# Substitutions in an antibody Fv against a DUF7718 domain-containing protein

The binder covered a largely helical surface near the C-terminal end of the target sequence, together with the adjoining strands. Aromatic side chains lay there beside a run of polar and charged ones. The target was a DUF7718 domain-containing protein from Chloroflexota, possibly a single domain of it. All structures and outcomes here were computed rather than measured, so each statement about binding is a prediction from a modelled interface.

Target sequence: MKEQGQVLSIVVIQYEAFIEGKWRAIVRFDEAHGFFHRDVLSPSGEQKKIPQPAIDKNMALTDAITHIKQFWLTYRQNYEDRLHEK

Starting Fv: VH: QVQLQESGGGLVQPRGSLKLSCAASGFTFSSSYMNWVRQAPGKGLEWVARIDKKSDSYATYYADSVRDRFTISRDDSQSMLYLQMNNLKTEDTGIYYCVRRISGNIFRYWGQGTTLTVSS VL: DIQLTQSPSSLAVSAGEKVTMNCKSSQNLLDPPFGEMSLAWYRQKPGQSPKLLIYWASKRLSGVPDRFTGSGSGTDFTLTISSVQAEDLAVYYCKQRLDDTTFGGGTKLEIK

Predicted complex (target, then binder):
């Protein structure tokens, strides 16, 4: 089994979890649109963009990894709750 | 249509016991966080207990006022939520609501309530 | 524990008037993973179970009339009813959503 939940890309940092037979993207940090942000992903395809303070790329990378380590379970549970929610 | 129907309330003497039930339909019960919330006569709402879904190992949580006296449980095969109440006190008197929590920790769906009266 | 203080405890207004009620939290209700204020508002009409009106401080549940507006951030939150109707006779509760444990004490709204 793959270790749950971490993506170590210098361009994009993404937490993934194995849910109901496939790997799913749960939260993503990137610099699309010219600023650093995180996207909270949902099973419906909707995204919530949350701006992230970033002074430089090394600090942004460290902050993203720290955030994922702190909140990965909360993100996974929220995604799972929405997967079959009416 | 999500439906929650509580039952099992009644009149009980202090230090007595009673078990409440909540029948659930219209949603995937095994994937839902379930709660009990109570309301004393003329008073506000008080959270009582939560039981987590199967994938979170059915972890249970209790308000301090009921810890060690009340036991929350569920039967996913029958879509039933339960509250076993022991060593009842007059301050446990009130309406007990079955509540489904949805994503975002939102208490979205409430039953109609069942009334417990603890009186000598 | 997070404490929620609602004010006023009760009020009475005429139909058509604007009503504002407040909820103050002992702690900031920002939910860091999701960037939302973790506060909800419920209405309980006489003899009925509570019903959700507003979640994430300002988001109306589908089917809730536009006259209900939630606002605020941090520790201070407000529910506003822009033109009160007779059916709005109820007690209104706030609840924080960082954990399952705390409701406010309620604000009772009466219609003259």
């Amino acid at each position: 089994m793959k270790e749950q939940g971490q993506v170590l890309s210098i361009v994009v940092i993404q937490y993934e979890a194995f849910i109901e037979g496939k790997w799913r993207a749960i939260v993503r940090f990137d610099e699309a649109h010219g600023f650093f942000h995180r996207d909270v992903l949902s099973p419906s395809g909707e995204q919530k963009k949350i701006p992230q303070p970033a002074i430089d790329k090394n600090m942004a990378l460290t902050d993203a990894i720290t955030h994922i380590k702190q909140f990965w379970l909360t993100y996974r549970q929220n995604y799972e709750d929405r997967l079959h929610e009416k | 249509q999500v439906q929650l129907q509580e039952s099992g309330g009644g009149l009980v003497q202090p230090r007595g016991s009673l078990k409440l039930s909540c029948a659930a339909s219209g949603f995937t019960f095994s994937s839902s966080y379930m709660n009990w919330v109570r309301q004393a006569p003329g008073k506000g709402l008080e959270w009582v207990a939560r039981i987590d879904k199967k994938s979170d190992s059915y972890a249970t949580y209790y308000a301090d006022s009921v810890r060690d006296r009340f036991t929350i449980s569920r039967d996913d095969s029958q879509s039933m939520l339960y509250l076993q109440m022991n060593n009842l006190k007059t301050e446990d008197t009130g309406i007990y609501y079955c509540v489904r929590r949805i994503s975002g920790n939102i208490f979205r769906y409430w039953g109609q309530g069942t009334t417990l009266t603890v009186s000598s | 524990d997070i404490q929620l203080t609602q004010s006023p405890s009760s009020l009475a207004v005429s139909a058509g008037e604007k009503v504002t009620m407040n909820c103050k939290s002992s702690q900031n209700l920002l939910d860091p993973p999701f960037g939302e204020m973790s506060l909800a508002w419920y209405r309980q009409k006489p003899g009925q179970s509570p019903k959700l009106l507003i979640y994430w401080a300002s988001k109306r549940l589908s089917g809730v009339p536009d006259r209900f507006t939630g606002s605020g951030s941090g520790t201070d939150f407000t529910l506003t009813i822009s033109s009160v109707q007779a059916e709005d006779l109820a007690v209104y509760y706030c609840k924080q959503r960082l954990d399952d444990t705390t409701f406010g004490g309620g604000t009772k709204l009466e219609i003259k």

Binder residues are marked HC (heavy chain) or LC (light chain), and unmarked residues belong to the target. Numbering is sequential along each chain and follows no antibody scheme.

In the starting model, CDR-L1 lay across the aromatic patch. LC Pro32 and LC Pro33 rested on Phe71 and made backbone hydrogen bonds to Arg38, LC Phe34 sat among Val40, Thr74, Tyr75 and Asn78, and LC Glu36 paired with Lys48. In CDR-H2, HC Lys53 formed a salt bridge with Asp81 and HC Asp56 hydrogen-bonded to Gln77. In CDR-H3, HC Ile102 and HC Ser103 met Glu85. Each trial was built on and compared with the baseline, meaning the best design up to that point.

Trial 1. After HC p.Ile102Lys and HC p.Ser103Tyr, predicted affinity for the target was lower. The isoleucine had packed against Glu85, while the serine had held it through backbone and side-chain hydrogen bonds. The variant could not be placed reliably, so its contacts were unknown. Lysine might seem a natural partner for Glu85, but its effect could not be separated from that of the bulky tyrosine.

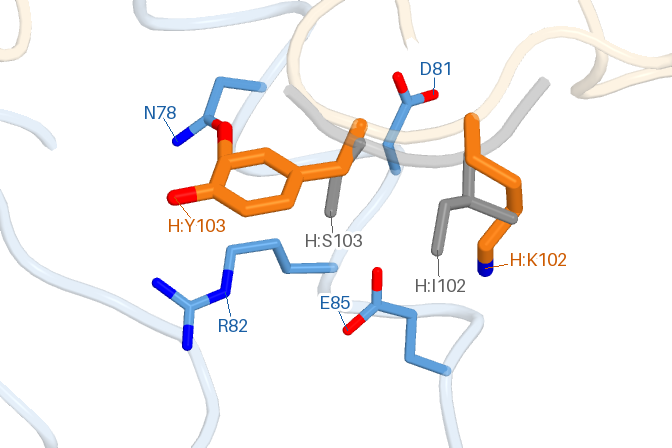
HC p.Ser103Tyr and HC p.Ile102Lys near Asp81, Arg82 and Glu85, with old side chains gray, new ones orange and target residues blue. These views use one predicted model apiece and draw its polar contacts as dashes; a bond that most other predictions lack is treated as absent in the text.

Trial 2. HC p.Lys53Arg with HC p.Ile102Leu was flagged for a large predicted loss of affinity. Both substitutions were conservative, keeping a positive charge where lysine had paired with Asp81 and a hydrocarbon where isoleucine had met Glu85. No dependable bound structure emerged, and the old contacts did not explain so steep a drop.

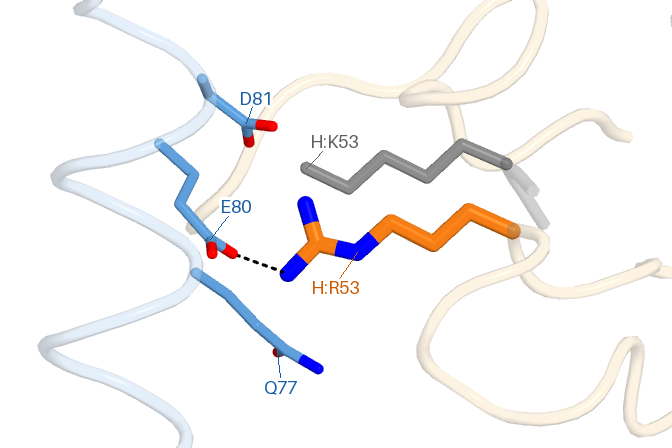
HC p.Lys53Arg with target residues Gln77, Glu80 and Asp81.

Trial 3. Modelled engagement of the target by the variant carrying HC p.Ser103Ile and LC p.Phe34Ile waned sharply. The pair removed the hydroxyl that had bonded to Glu85 and the ring that had lain against Val40, Thr74, Tyr75 and Asn78. Either loss could have mattered, and the new side chains could not be located with confidence.

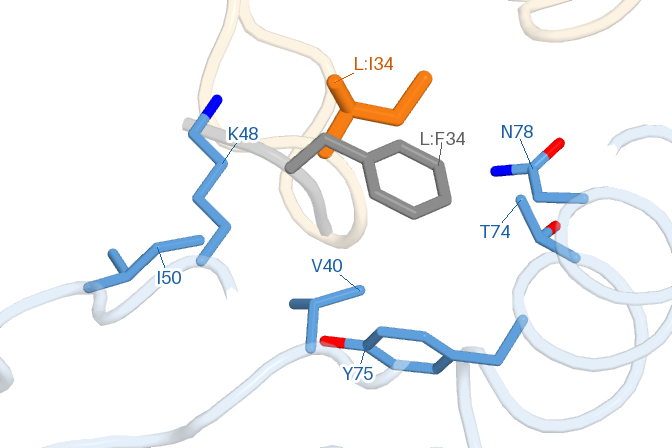
LC p.Phe34Ile among Val40, Thr74, Tyr75 and Asn78.

Trial 4. For LC p.Phe34Leu alone, the predicted verdict was an impaired binder. Leucine kept the position hydrophobic, but the complex had no trustworthy pose. This single substitution suggested that spanning the surface from strand residue Val40 to helical Thr74, Tyr75 and Asn78 called for the breadth of a phenyl ring.

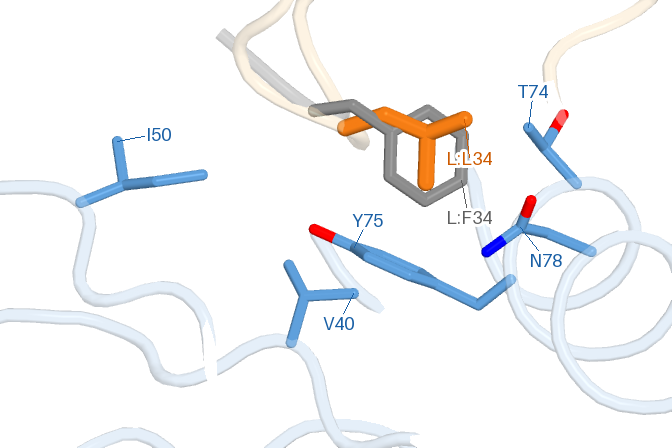
LC p.Phe34Leu beside Val40, Ile50, Thr74, Tyr75 and Asn78.

Trial 5. Following HC p.Ile102Glu and LC p.Phe34Leu, the target was expected to be bound far worse than by the baseline. The loss exceeded that from the leucine alone, which implicated the glutamate. Where isoleucine had packed on Glu85, a carboxylate may have been repelled, although the model was too uncertain to show this.

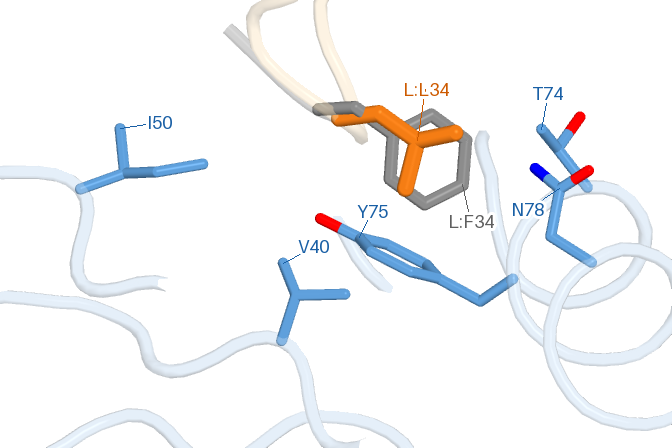
LC p.Phe34Leu with Val40, Thr74, Tyr75 and Asn78 in view.

Trial 6. After HC p.Lys53Leu, computed affinity was lower. Leucine could not reproduce the lysine's salt bridge to Asp81, and the variant's placement was unresolved. A nonpolar side chain probably suited this acidic stretch of helix poorly.

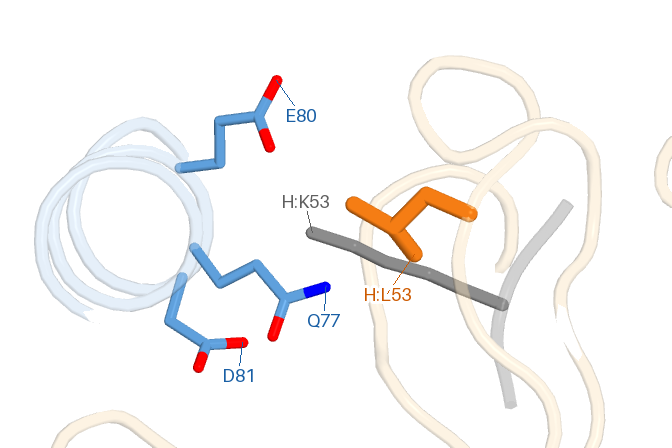
HC p.Lys53Leu near Gln77, Glu80 and Asp81.

Trial 7. LC p.Met37Glu with LC p.Asp100Gly was flagged as making little difference to predicted affinity. Neither position, in CDR-L1 and CDR-L3 respectively, touched the target consistently before or after. Elsewhere, HC Ser31 gained packing on His84 and HC Tyr33 on Gln77 and Asp81, while HC Lys53 lost its bridge to Asp81. These shifts may have cancelled out. The starting design remained the baseline.

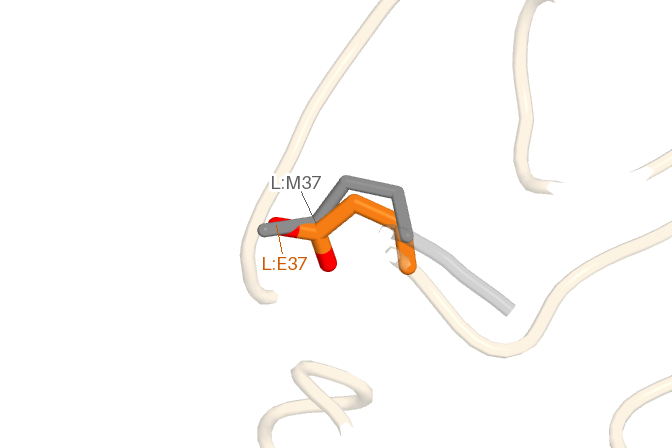
LC p.Met37Glu, with no target residue near enough to be drawn.

Trial 8. Predicted engagement of the target by the LC p.Pro32Leu variant intensified. Like proline, leucine made a backbone hydrogen bond to Arg38 and rested on Phe71, while HC Asp56 lost its bond to Gln77. The contacts therefore did not explain the gain, though a larger, more flexible hydrocarbon may have fitted the aromatic ring better. The substitution was carried forward.

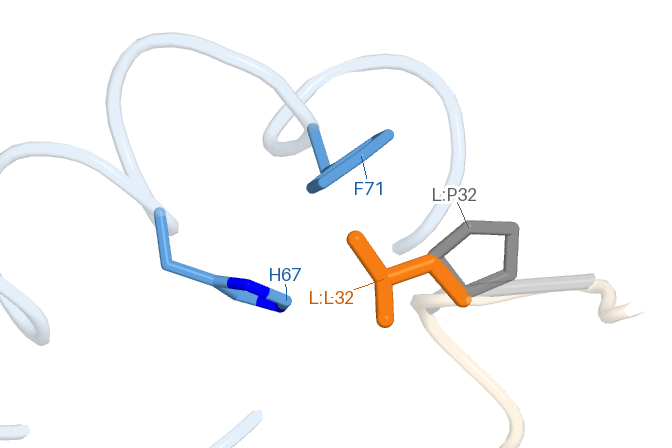
LC p.Pro32Leu beside His67 and Phe71.

Trial 9. For HC p.Ser103His with LC p.Phe34Leu, the computed verdict was an impaired binder. Histidine kept the serine's hydrogen bonds to Glu85 and its contact with Arg82, and added packing on Asp81 and Glu85. LC Gly35 also gained a backbone bond to Lys48. Leucine, however, retained only Tyr75 and Asn78, losing Val40 and Thr74. That shorter reach fitted the result of trial 4, without excluding a cost from histidine.

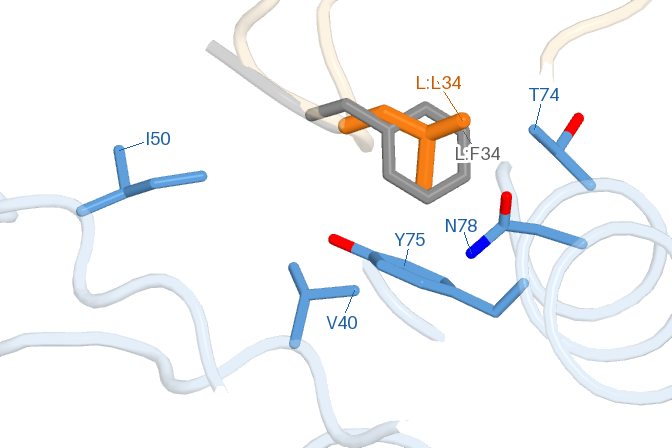
LC p.Phe34Leu shown with Val40, Thr74, Tyr75 and Asn78.

Trial 10. Following HC p.Tyr33Phe and HC p.Ser103Asn, the target was predicted to be bound much less well than by the baseline. The CDR-H1 tyrosine had only grazed Asp81, whereas the serine had packed on Arg82 and bonded to Glu85. This made the asparagine a plausible cause, but neither substitution was tested alone and no reliable complex was obtained.

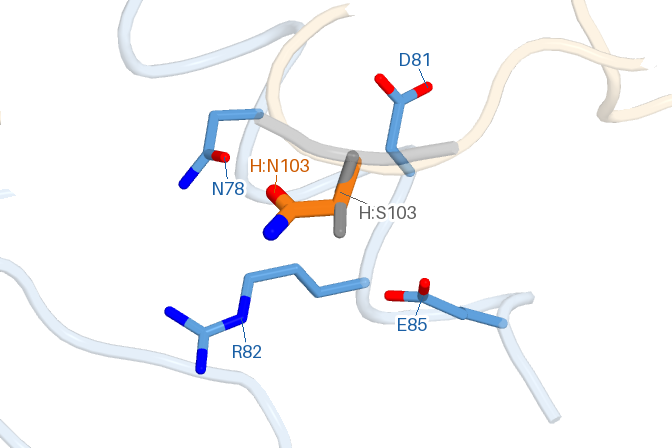
HC p.Ser103Asn near Asn78, Asp81, Arg82 and Glu85.

Trial 11. After HC p.Gly104Asp and LC p.Gly35Asn, predicted affinity was higher. Both glycines had made only glancing contact. The aspartate now hydrogen-bonded to Asn78 and formed a salt bridge with Arg82, and the asparagine packed on Ile50. HC Ser31 also settled against His84, and HC Tyr33 against Gln77 and Asp81. Charge pairing and the filling of spare space may both have helped, and both substitutions entered the baseline.

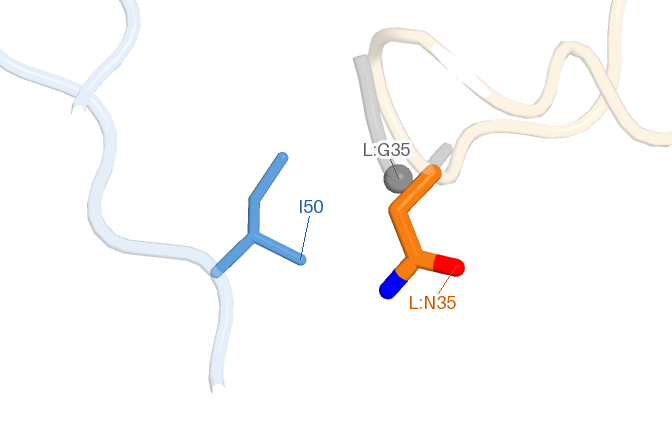
LC p.Gly35Asn next to Ile50.

Trial 12. HC p.Ile102Leu with LC p.Phe34Thr was flagged for a large loss of computed affinity. In the baseline, the isoleucine met Glu85, and the phenylalanine added a backbone bond with Lys48 to its usual packing. Small, polar threonine was unlikely to cover the same surface. The leucine had also featured in the steep loss of trial 2, however, and without a credible pose the cause stayed open.

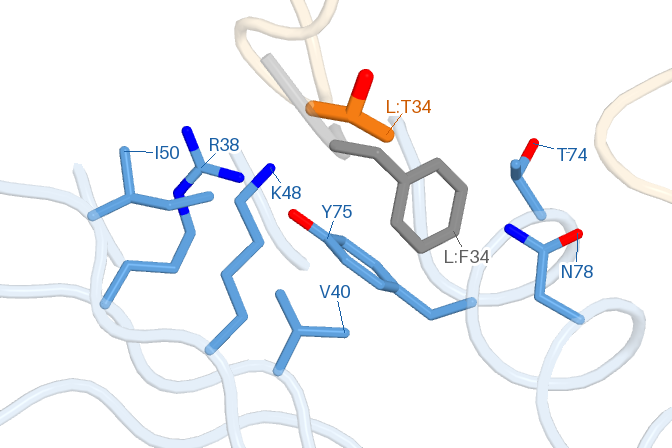
LC p.Phe34Thr among Val40, Lys48, Thr74, Tyr75 and Asn78.

Trial 13. Modelled engagement by the LC p.Glu36Trp variant waned greatly. Glutamate had lain against Lys48 and formed a salt bridge with it, while the tryptophan's contacts could not be established. The lost charge, the added bulk or both could have been responsible.

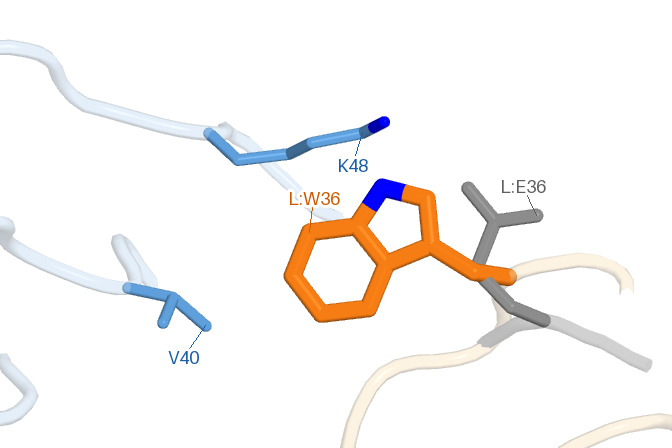
LC p.Glu36Trp near Val40 and Lys48.

Trial 14. For HC p.Asp56Glu with LC p.Leu32Ile, the predicted verdict was a roughly equivalent binder. In this baseline the aspartate again bonded to Gln77, and it lay near the like charge of Glu80. Glutamate kept both features and added packing on Gln77. Isoleucine preserved the leucine's contacts with Arg38 and Phe71, while HC Asp104 lost its hydrogen bond to Asn78. The conservative pair appeared tolerated but was not kept.

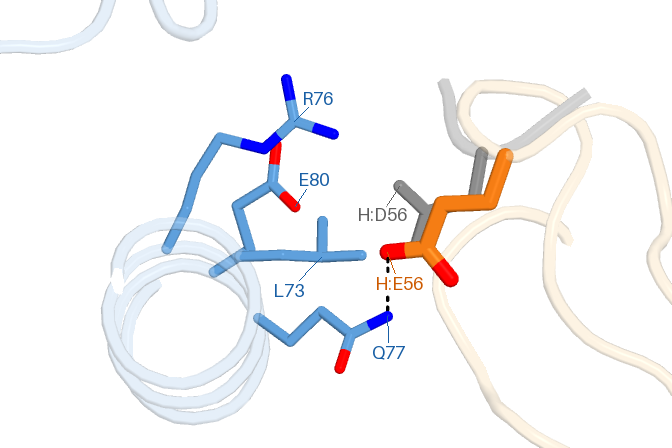
HC p.Asp56Glu with Leu73, Arg76, Gln77 and Glu80.

Trial 15. Following HC p.Ser31Thr and LC p.Asn35Ser, the target was expected to be bound about as well as by the baseline. Threonine stayed against His84 but lacked the earlier hydrogen bond, and the new serine packed on Ile50 as asparagine had. Both sites seemed to accept more than one small polar residue. The baseline was unchanged.

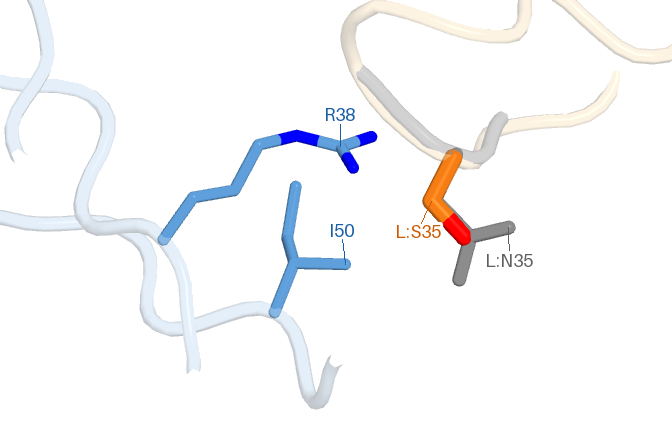
LC p.Asn35Ser beside Arg38 and Ile50.

Trial 16. After HC p.Ser55Arg and LC p.Glu36Leu, predicted affinity was about the same. Serine had only brushed Arg76 and Glu80. Arginine packed on both, paired with Glu80 and bonded to the Phe18 backbone, though it brought a like charge near Arg76. Leucine gave up the Lys48 salt bridge and scarcely reached that residue. Elsewhere, HC Asp104 gained a backbone bond to Asn78, HC Lys53 lost packing on Glu80, and like-charge approaches of HC Asp56 to Glu80 and LC Lys59 to Lys48 disappeared. Gains may have offset the lost bridge, or bulk may have been the main problem in trial 13. Neither substitution was retained.

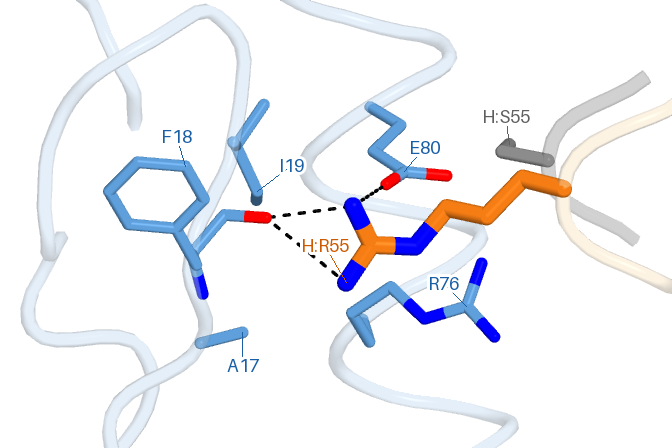
HC p.Ser55Arg near Phe18, Arg76 and Glu80.

Trial 17. HC p.Tyr33Ile with HC p.Lys53Arg was flagged for a predicted gain in affinity. Isoleucine surrendered most of the tyrosine's packing on Gln77 and Asp81. Arginine formed salt bridges with both Glu80 and Asp81, whereas the baseline lysine had paired with Glu80 only. HC Arg50 and HC Asp52 gained hydrogen bonds to Gln77, and HC Arg101 gained a salt bridge with Asp81, perhaps because removing the ring made room. The same arginine had been part of the loss in trial 2, so the accompanying changes apparently mattered. Both substitutions were kept.

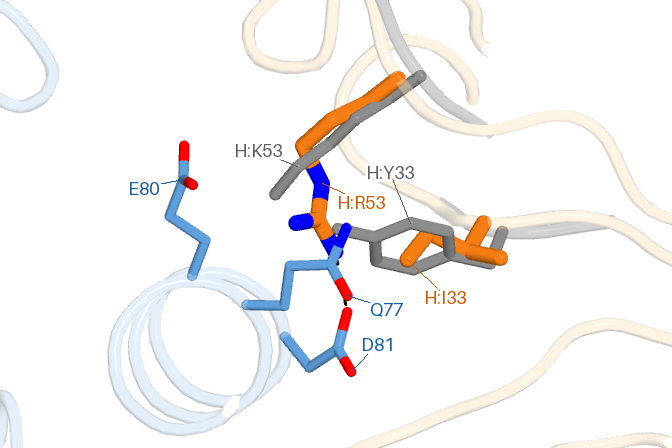
HC p.Lys53Arg and HC p.Tyr33Ile with Gln77, Glu80 and Asp81.

The best design overall came from trial 17 and combined HC p.Tyr33Ile, HC p.Lys53Arg, HC p.Gly104Asp, LC p.Pro32Leu and LC p.Gly35Asn. It was predicted to bind far better than the starting Fv, and its interface was modelled with confidence.

Final Fv: VH: QVQLQESGGGLVQPRGSLKLSCAASGFTFSSSIMNWVRQAPGKGLEWVARIDRKSDSYATYYADSVRDRFTISRDDSQSMLYLQMNNLKTEDTGIYYCVRRISDNIFRYWGQGTTLTVSS VL: DIQLTQSPSSLAVSAGEKVTMNCKSSQNLLDLPFNEMSLAWYRQKPGQSPKLLIYWASKRLSGVPDRFTGSGSGTDFTLTISSVQAEDLAVYYCKQRLDDTTFGGGTKLEIK

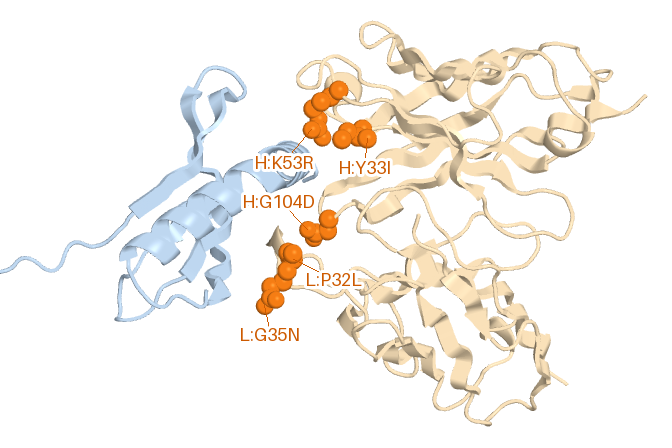
The whole final complex, with the target pale blue, the binder pale orange and side chains that differ from the start as orange spheres.

Over the target's aromatic patch, the predictions favored a hydrophobic CDR-L1. Leucine was preferred to proline at LC 32 against Phe71, and isoleucine appeared tolerated. Phenylalanine at LC 34 spanned Val40, Thr74, Tyr75 and Asn78, while the backbone of LC 32 and LC 33 held Arg38. A small polar residue at LC 35 suited Ile50, and glutamate at LC 36 complemented Lys48, although one paired change dispensed with that bridge.

Along the charged helix, the predictions favored matching charges: arginine at HC 53 for Glu80 and Asp81, together with isoleucine at HC 33, and aspartate at HC 104 for Arg82. Each of these was supported only as part of a pair. They also favored keeping isoleucine at HC 102 and serine at HC 103 against Glu85, since every variant altered there fared worse, though always alongside another substitution. The clearest things to avoid were a smaller, nonaromatic side chain at LC 34, tryptophan at LC 36 and nonpolar leucine at HC 53.